# Editing a nanobody against a BP74 N-terminal domain-containing protein

A tryptophan on a surface loop marks this site on the target, a BP74 N-terminal domain-containing protein. The site is mostly loops, mixing acidic side chains with aromatic and aliphatic ones.

Target sequence: MATPTRFAFTQPSSPGTEFIIELTDENTIAHARRILSGEEKNEIHVHGRIIKRTQPYNPRFSFHLDPATIRFFEIAIEVCDANMVYVEDHLDEAGGAFLPGGHWCPWDSKLTREVT

Starting nanobody: QVQLVETGGGLVQPGGSLRLSCTASGFDFIAFSMTWYRQAPGKQRELVAVISGGGDSINYTDSVRGRFTISRDNTKNMVYLQMNSLKPEDTAVYYCNVGAYNSWGQGTQVTVSS

A model of the two together, with the target as the first chain:
């Protein structure tokens, strides 16, 4: 089990807003670091399952992503693509017709930094 | 309540160009990626191009890469498909789609014929 490591991402569709994720899987942490260094150029977008509860590391949102479910992807998955502000504003709808299963895959998500 | 209306289809000769437009209403347009699909007679609907809500992530199916350009204007709630160097195999009904709502337009016919 790796030491929990946090990263921030942004979306051009919601400029000026950071979303913080926590990674606990050794391979996923290494993957995120390759994204930030520019070594990984394809599987760079964030996917995870929504938990409708604020985490202290992600204080701007009423939800966070389940660390065990976070993966990176390349090709858009339209059914789970939405921007972070829209998800916050419609959080009570997530997990039904909107974001089925609570899966969220913001295709324009871009990791920007490792949180220290 | 979600409405997508495609326009711009028509009959062109091989090598020609067309610009498809999709007008979107009834949802927060910038929050979602938008997709063009096409369906040729007797074939399954296939993805052509997809553009992210902010417009900075774009992908194409291989057969159109370099010939087609997807774009969006978030101030007008419009998505476009510029189709250049058209070939007979591009003949299809083209659909605009927002996957988060599983919503489709009526389609616009593109016919490329010598």
């Amino acid at each position: 089990m790796a030491t929990p490591t946090r990263f921030a991402f942004t979306q051009p569709s919601s400029p000026g807003t950071e979303f913080i994720i926590e990674l606990t899987d050794e391979n996923t942490i290494a993957h995120a670091r390759r994204i930030l260094s520019g070594e990984e150029k394809n599987e760079i977008h964030v996917h995870g399952r929504i938990i409708k509860r604020t985490q202290p590391y992600n204080p701007r949102f009423s939800f966070h992503l389940d660390p065990a479910t976070i993966r990176f992807f390349e090709i858009a998955i339209e059914v789970c693509d939405a921007n972070m502000v829209y998800v916050e504003d419609h959080l009570d709808e997530a997990g039904g017709a909107f974001l089925p299963g609570g899966h969220w895959c913001p295709w324009d998500s871009k990791l920007t930094r490792e949180v220290t | 309540q979600v409405q997508l209306v495609e326009t711009g289809g028509g009959l062109v000769q091989p090598g020609g160009s067309l610009r498809l437009s999709c007008t979107a209403s009834g949802f927060d347009f910038i929050a979602f990626s938008m997709t063009w699909y096409r369906q040729a007679p007797g074939k399954q609907r296939e993805l052509v191009a997809v553009i992210s809500g902010g417009g900075d992530s774009i992908n194409y199916t291989d057969s159109v890469r370099g010939r087609f350009t997807i774009s969006r204007d978030n101030t007008k709630n419009m998505v476009y498909l510029q189709m250049n160097s058209l070939k007979p195999e591009d003949t299809a009904v083209y659909y605009c789609n927002v996957g988060a709502y599983n919503s489709w337009g009526q389609g616009t016919q593109v016919t490329v014929s010598s």

All structures and binding outcomes here come from computational prediction, not measurement. Numbering is sequential along each chain and follows no antibody scheme.

At the start, the binder's first binding loop, CDR1, meets target Glu78, Asp81, Ala82, Asn83, Tyr86 and Phe98. CDR2 covers target Trp107, and CDR3 reaches target Glu78 and Tyr86. Edits are always to the binder. Each variant is built on the incumbent, the best design so far, and its edits are carried forward only if it is predicted to do better.

## Gly54→Ser and Asn102→Arg

Gly54 in CDR2 grazes target Ser13 and Asp108, while Asn102 in CDR3 has no stable partner. The prediction is that the pair strengthens binding, and both edits are kept.

Ser54 rests against target Pro12, displacing binder Asp56 from that contact, and Asp56 no longer sits near the like-charged target Asp108. Arg102 hydrogen-bonds to the backbone of target Ala97. Either the added bond or the eased repulsion could help.

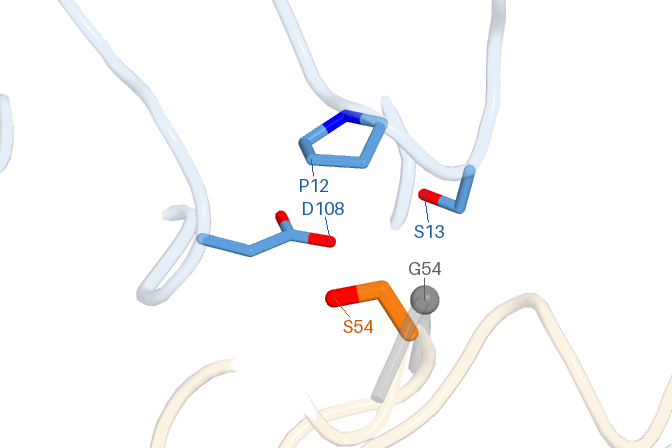
Gly54→Ser beside target Pro12, Ser13 and Asp108, with the old residue gray, the new orange and the target blue. These views use one predicted model apiece and draw its polar contacts as dashes; the text goes by what most predictions agree on, which may be fewer bonds.

## Asp28→Thr and Phe29→Ile

In CDR1, Asp28 leans on target Tyr86, and Phe29 makes no lasting contact. The variant is predicted to outperform the incumbent and replaces it.

Thr28 only brushes Tyr86, and Ile29 stays unengaged. Elsewhere, binder Leu47 and Val50 reach target Ile77, while binder Tyr37 loses its hydrogen bond to target Glu78. The edited residues' own contacts do not explain the gain.

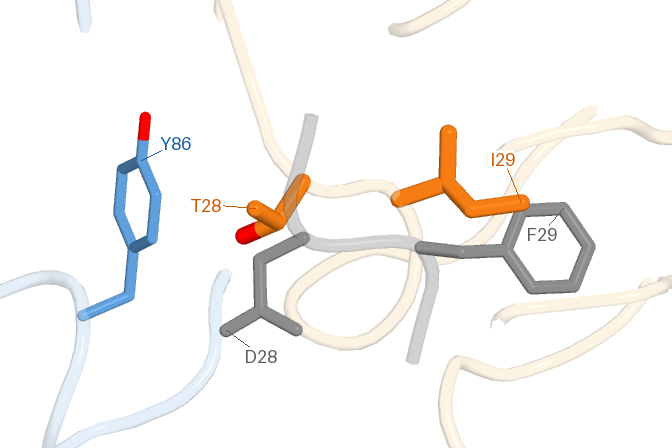
Asp28→Thr and Phe29→Ile with target Tyr86.

## Thr28→Pro and Ala100→Ile

Thr28 skims target Tyr86; Ala100 in CDR3 touches target Phe98 and shares a backbone hydrogen bond with target Leu99. The computed effect is about neutral, so the incumbent stays.

Pro28 settles against Tyr86 and Ile100 against target Val79, Cys80 and Phe98, but packing on target Ile77 is lost. Gains and losses may cancel.

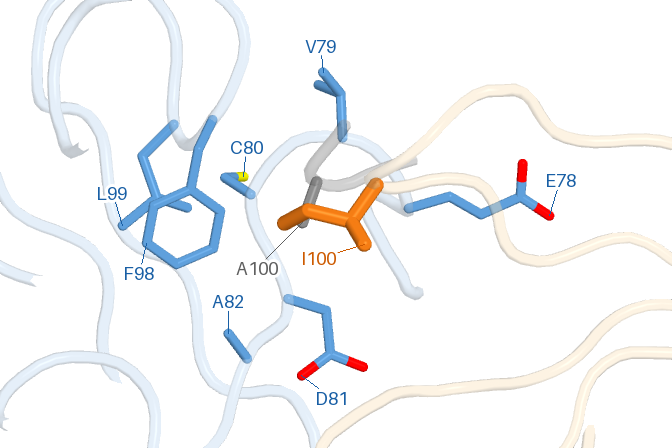
Ala100→Ile among target Val79, Cys80, Phe98 and Leu99.

## Arg102→Ser

In the incumbent, Arg102 lies against target Pro100. Substituting serine loosens predicted binding, so arginine remains.

Ser102 finds no steady partner. This lone edit suggests that the position needs arginine's reach or charge to engage that target loop.

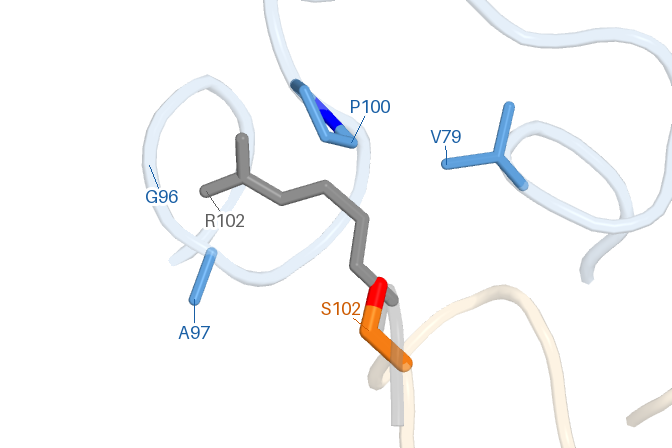
Arg102→Ser near target Ala97 and Pro100.

## Ser57→Thr

Ser57 in CDR2 sits against target Trp107. The edit is expected to leave binding about unchanged and is dropped.

Thr57 keeps the same partner, and binder Leu47 and Val50 leave target Ile77. An extra methyl group apparently brings no net benefit.

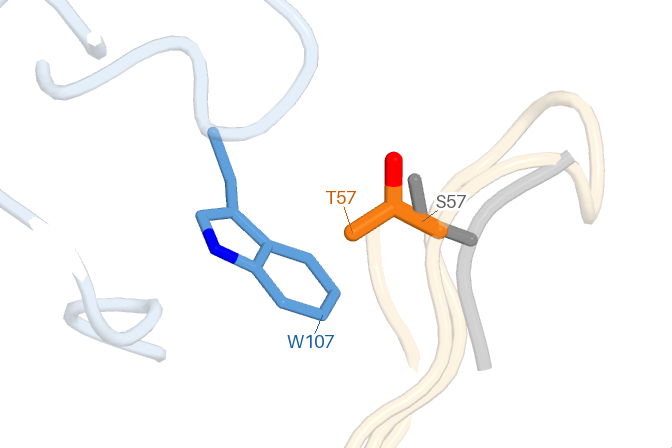
Ser57→Thr beside target Trp107.

## Ser33→His and Thr35→Tyr

In CDR1, Ser33 hydrogen-bonds to target Asp81 through backbone and side chain and touches target Trp107; Thr35 grazes target Ile77. The modelled variant falls far below the incumbent.

It cannot be placed reliably on the target. Histidine may be too bulky to reproduce serine's bonding, although the tyrosine could also be responsible.

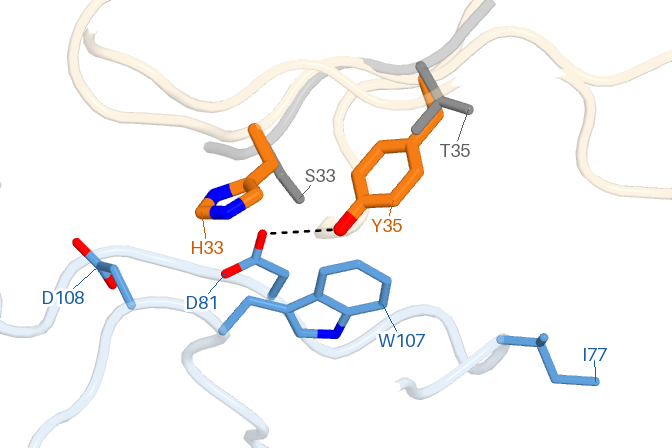
Ser33→His and Thr35→Tyr with target Ile77, Asp81 and Trp107.

## Thr35→Trp and Tyr101→Leu

Thr35 hardly reaches target Ile77. Tyr101 in CDR3 hydrogen-bonds to target Tyr86 and contacts target Phe98. The predicted effect is a large improvement, making this the incumbent.

Trp35 spreads across target Ala76, Ile77 and Glu78, and the binder's framework Tyr37 regains its bond to Glu78. Leu101 contacts Tyr86 without a hydrogen bond. The broad indole ring plausibly fills space that threonine left empty, though the edits are not tested separately.

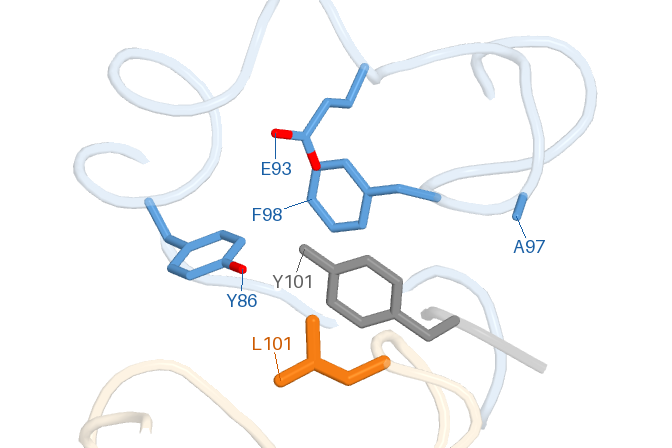
Tyr101→Leu near target Tyr86 and Phe98.

## Ser33→Glu and Ser52→Asn

Ser33 bonds to target Asp81, and Ser52 in CDR2 rests on target Trp107. Built into the incumbent, these edits sharply loosen modelled binding.

No dependable binding arrangement emerges. Glutamate would bring extra length and negative charge toward Asp81, a likely problem, but asparagine's share is unknown.

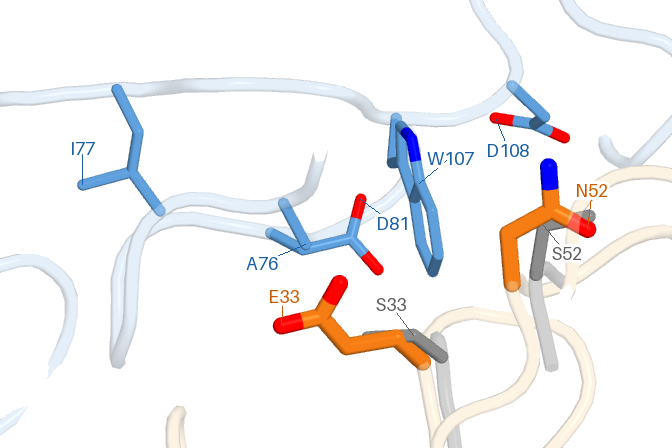
Ser33→Glu and Ser52→Asn with target Asp81 and Trp107.

## Phe32→Glu and Leu101→Ile

Phe32 in CDR1 covers target Ala82 and Tyr86, and Leu101 also meets Tyr86. The prediction is that the pair greatly weakens binding.

The binder's placement becomes uncertain. Putting a charge where a nonpolar ring sat is probably costly, and isoleucine's branching near the backbone may add strain.

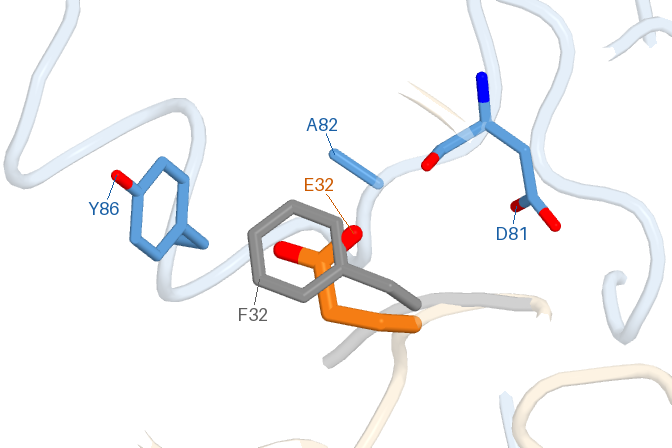
Phe32→Glu, laid onto the earlier design's pose, with target Asp81, Ala82 and Tyr86.

## Gly99→Lys

Gly99 in CDR3 lies just within reach of target Glu78 and Val79. With lysine there, the binder is predicted to underperform the incumbent.

Lys99 presses against both, but binder Trp35 and Tyr37 lose their hold on Glu78. Even a positive charge beside an acid can apparently cost more than it gains when it displaces existing partners.

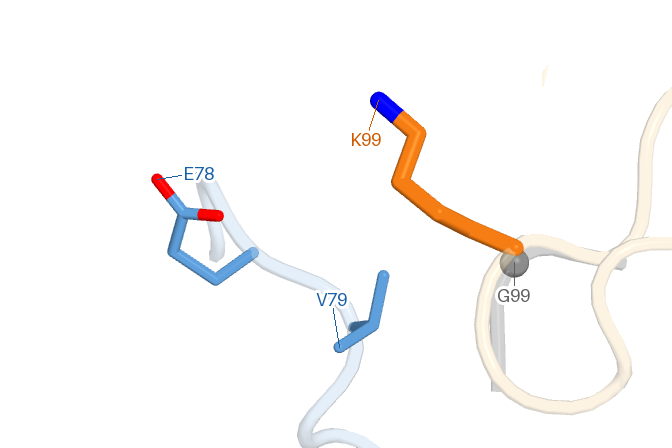
Gly99→Lys beside target Glu78 and Val79.

## Trp35→Thr and Leu101→Phe

Trp35 spans target Ala76, Ile77 and Glu78, while Leu101 touches target Tyr86. The computed effect is a reduction in binding.

Thr35 has no stable contact, whereas Phe101 still meets Tyr86. Binder Ala100 also loses its backbone bond to Glu78. This fits a role for tryptophan's bulk, although position 101 again changes alongside it.

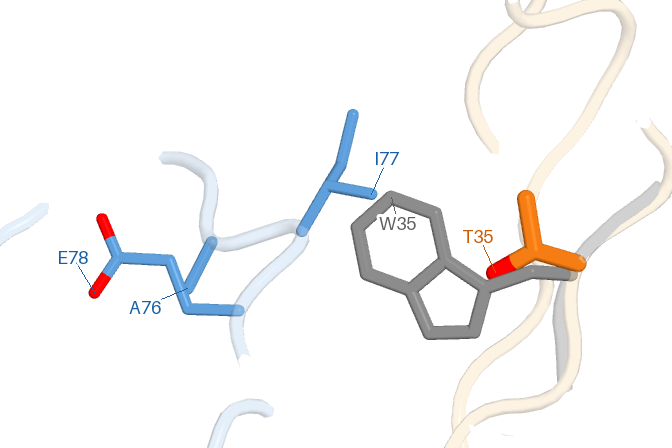
Trp35→Thr with target Ala76, Ile77 and Glu78.

## Ser57→Leu

Ser57 still rests on target Trp107. Introduced into the incumbent, leucine tightens predicted binding and is carried forward.

Leu57 lies on the same ring, while binder Asp56 regains target Pro12 and binder Arg102 its bond to target Ala97. Leucine probably covers the indole with more nonpolar surface than serine or threonine can offer.

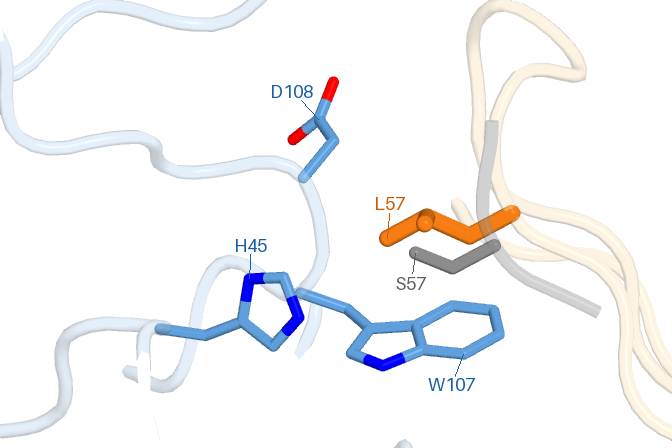
Ser57→Leu near target His45, Trp107 and Asp108.

## Ser33→Arg and Leu101→Pro

Ser33 holds target Asp81, and Leu101 now contacts target Tyr86 and Phe98. These edits are expected to weaken binding severely.

There is no trustworthy complex to inspect. Arginine complements Asp81 in charge but may not fit, and proline may distort CDR3.

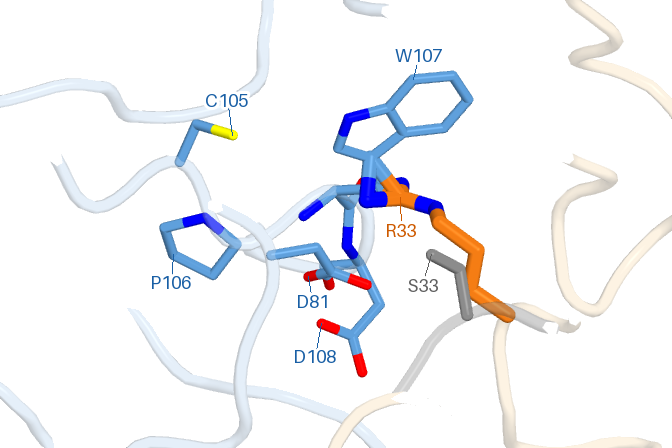
Ser33→Arg with target Asp81, Trp107 and Asp108.

## Ser52→Met and Gly53→Thr

In CDR2, Ser52 contacts target Trp107 and Gly53 brushes target Ser13. The variant is predicted to trail the incumbent by a wide margin.

Its position on the target is unresolved. Both edits add bulk, so this turn may need small residues or glycine's backbone freedom.

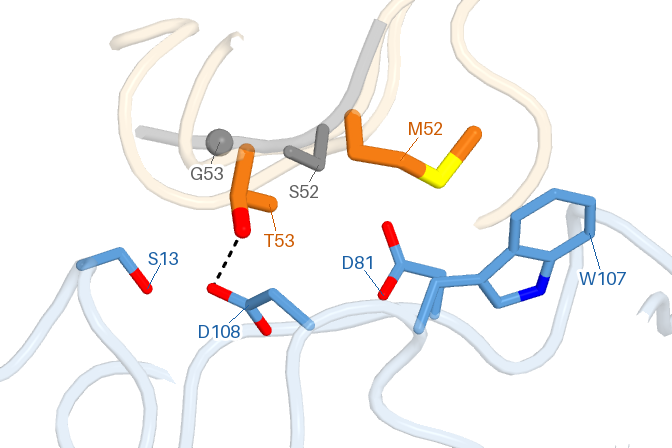
Ser52→Met and Gly53→Thr with target Ser13 and Trp107.

## Asp56→Ser and Leu57→Phe

In CDR2, Asp56 leans on target Pro12 and Leu57 on target Trp107. The modelled effect is a large reduction in binding.

Ser56 only skims target Pro12 and Asp108. Phe57 keeps Trp107, but binder Ser52 loses it, and binder Trp35 trades target Ala76 for it. The rigid ring may rearrange its neighbours, or the aspartate may be missed.

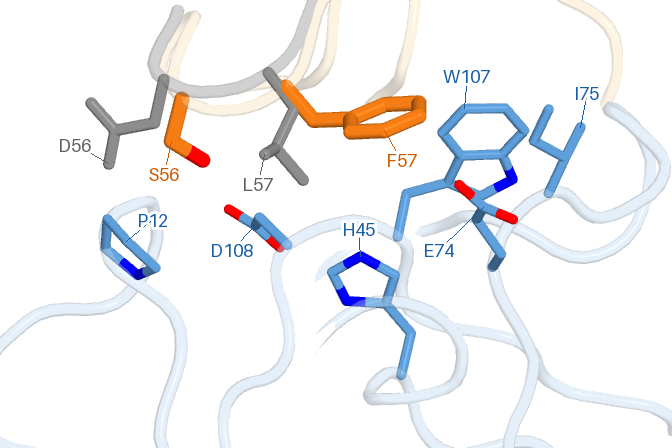
Asp56→Ser and Leu57→Phe near target Pro12, Trp107 and Asp108.

## Ile30→Glu and Phe32→Ile

In CDR1, Ile30 touches target Ser13, and Phe32 covers target Ala82 and Tyr86. Placed in the incumbent, the edits greatly loosen computed binding.

Glu30 scarcely reaches Ser13, and Ile32 disengages. Backbone hydrogen bonds from binder Ala31 to target Asn83 and binder Ser33 to target Asp81 vanish, suggesting that one or both original side chains help seat the loop.

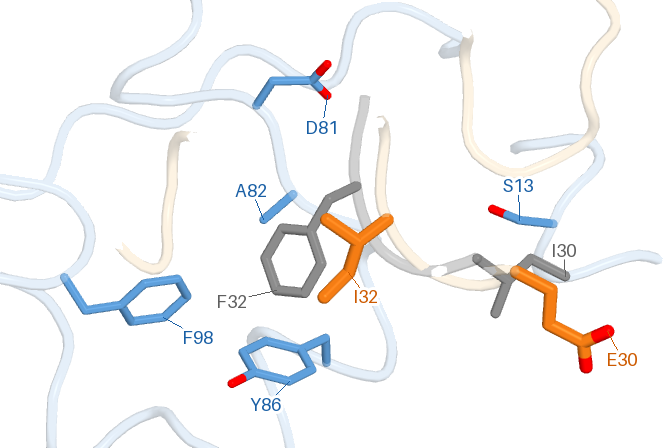
Ile30→Glu and Phe32→Ile with target Ser13, Ala82 and Tyr86.

## Ala31→Tyr and Val50→Tyr

Ala31 in CDR1 bonds to the backbone of target Asn83 and touches target Tyr86; Val50 in CDR2 meets target Trp107. The prediction is much weaker binding.

Both tyrosines retain those contacts, and Tyr31 adds target Val85. However, binder Trp35 leaves target Ala76 and Ile77, so the extra bulk may crowd out better packing.

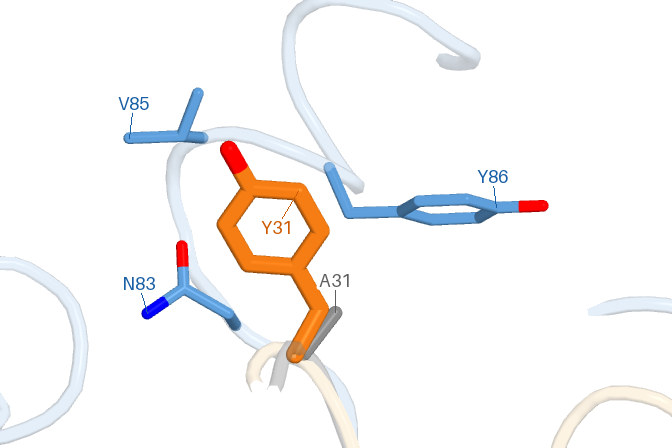
Ala31→Tyr beside target Asn83, Val85 and Tyr86.

## Leu101→Asn and Arg102→Tyr

Leu101 lies against target Tyr86 and Phe98, and Arg102 bonds to target Ala97. The edited binder is expected to underperform the incumbent.

Asn101 shifts to target Val79, Tyr102 hydrogen-bonds to Tyr86, and CDR3's backbone bond moves from target Glu78 to Val79. The new contacts seemingly fail to repay those lost.

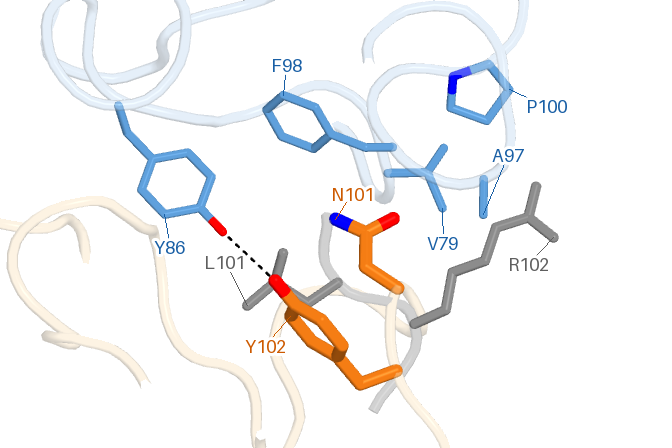
Leu101→Asn and Arg102→Tyr among target Val79, Tyr86, Ala97 and Phe98.

## Ile58→Phe

Ile58 in CDR2 makes only glancing contact with target Trp107. The predicted effect is roughly neutral, and isoleucine stays.

Phe58 is equally peripheral, which probably explains why its size matters little.

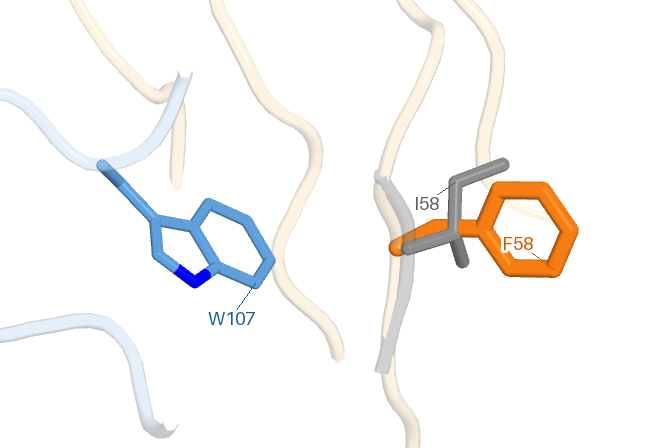
Ile58→Phe near target Trp107.

## The resulting design

The best design overall is the incumbent established by Ser57→Leu. It also carries Asp28→Thr, Phe29→Ile, Thr35→Trp, Gly54→Ser, Tyr101→Leu and Asn102→Arg. It is predicted to bind far better than the start, with a confidently modelled interface.

Final sequence: QVQLVETGGGLVQPGGSLRLSCTASGFTIIAFSMWWYRQAPGKQRELVAVISGSGDLINYTDSVRGRFTISRDNTKNMVYLQMNSLKPEDTAVYYCNVGALRSWGQGTQVTVSS

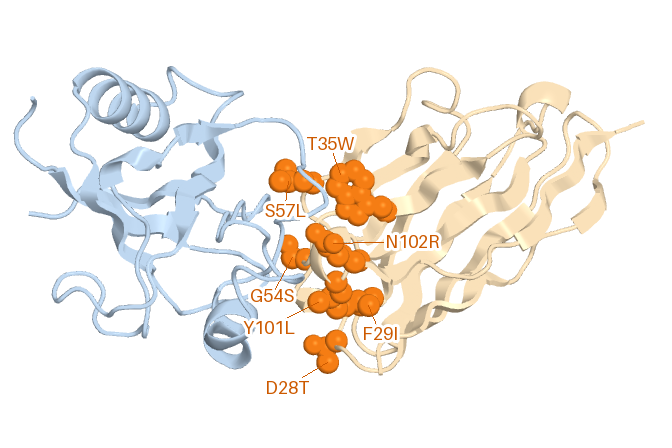
The final complex, with the target pale blue, the binder pale orange and side chains that differ from the start as orange spheres.

## What this target wants

In CDR1, the predictions favor a small hydrogen-bonding Ser33 at target Asp81, an aromatic Phe32 over target Ala82 and Tyr86, and Ala31 paired with the backbone of target Asn83. They also favor a broad Trp35 across target Ala76 to Glu78, with framework Tyr37 bonding to that glutamate.

Around target Trp107, the favored arrangement is compact Val50 and Ser52 with a nonpolar Leu57. In CDR3, it is a small Gly99, a nonpolar Leu101 against target Tyr86 and Phe98, and a long Arg102 reaching the backbone of target Ala97. Single edits support the choices at 57, 99 and 102; the others rest on paired edits or modelled contacts.

The predictions disfavor variants that enlarge binder positions 33, 50, 52 or 53, remove the ring at 32, or gain new contacts by displacing established ones.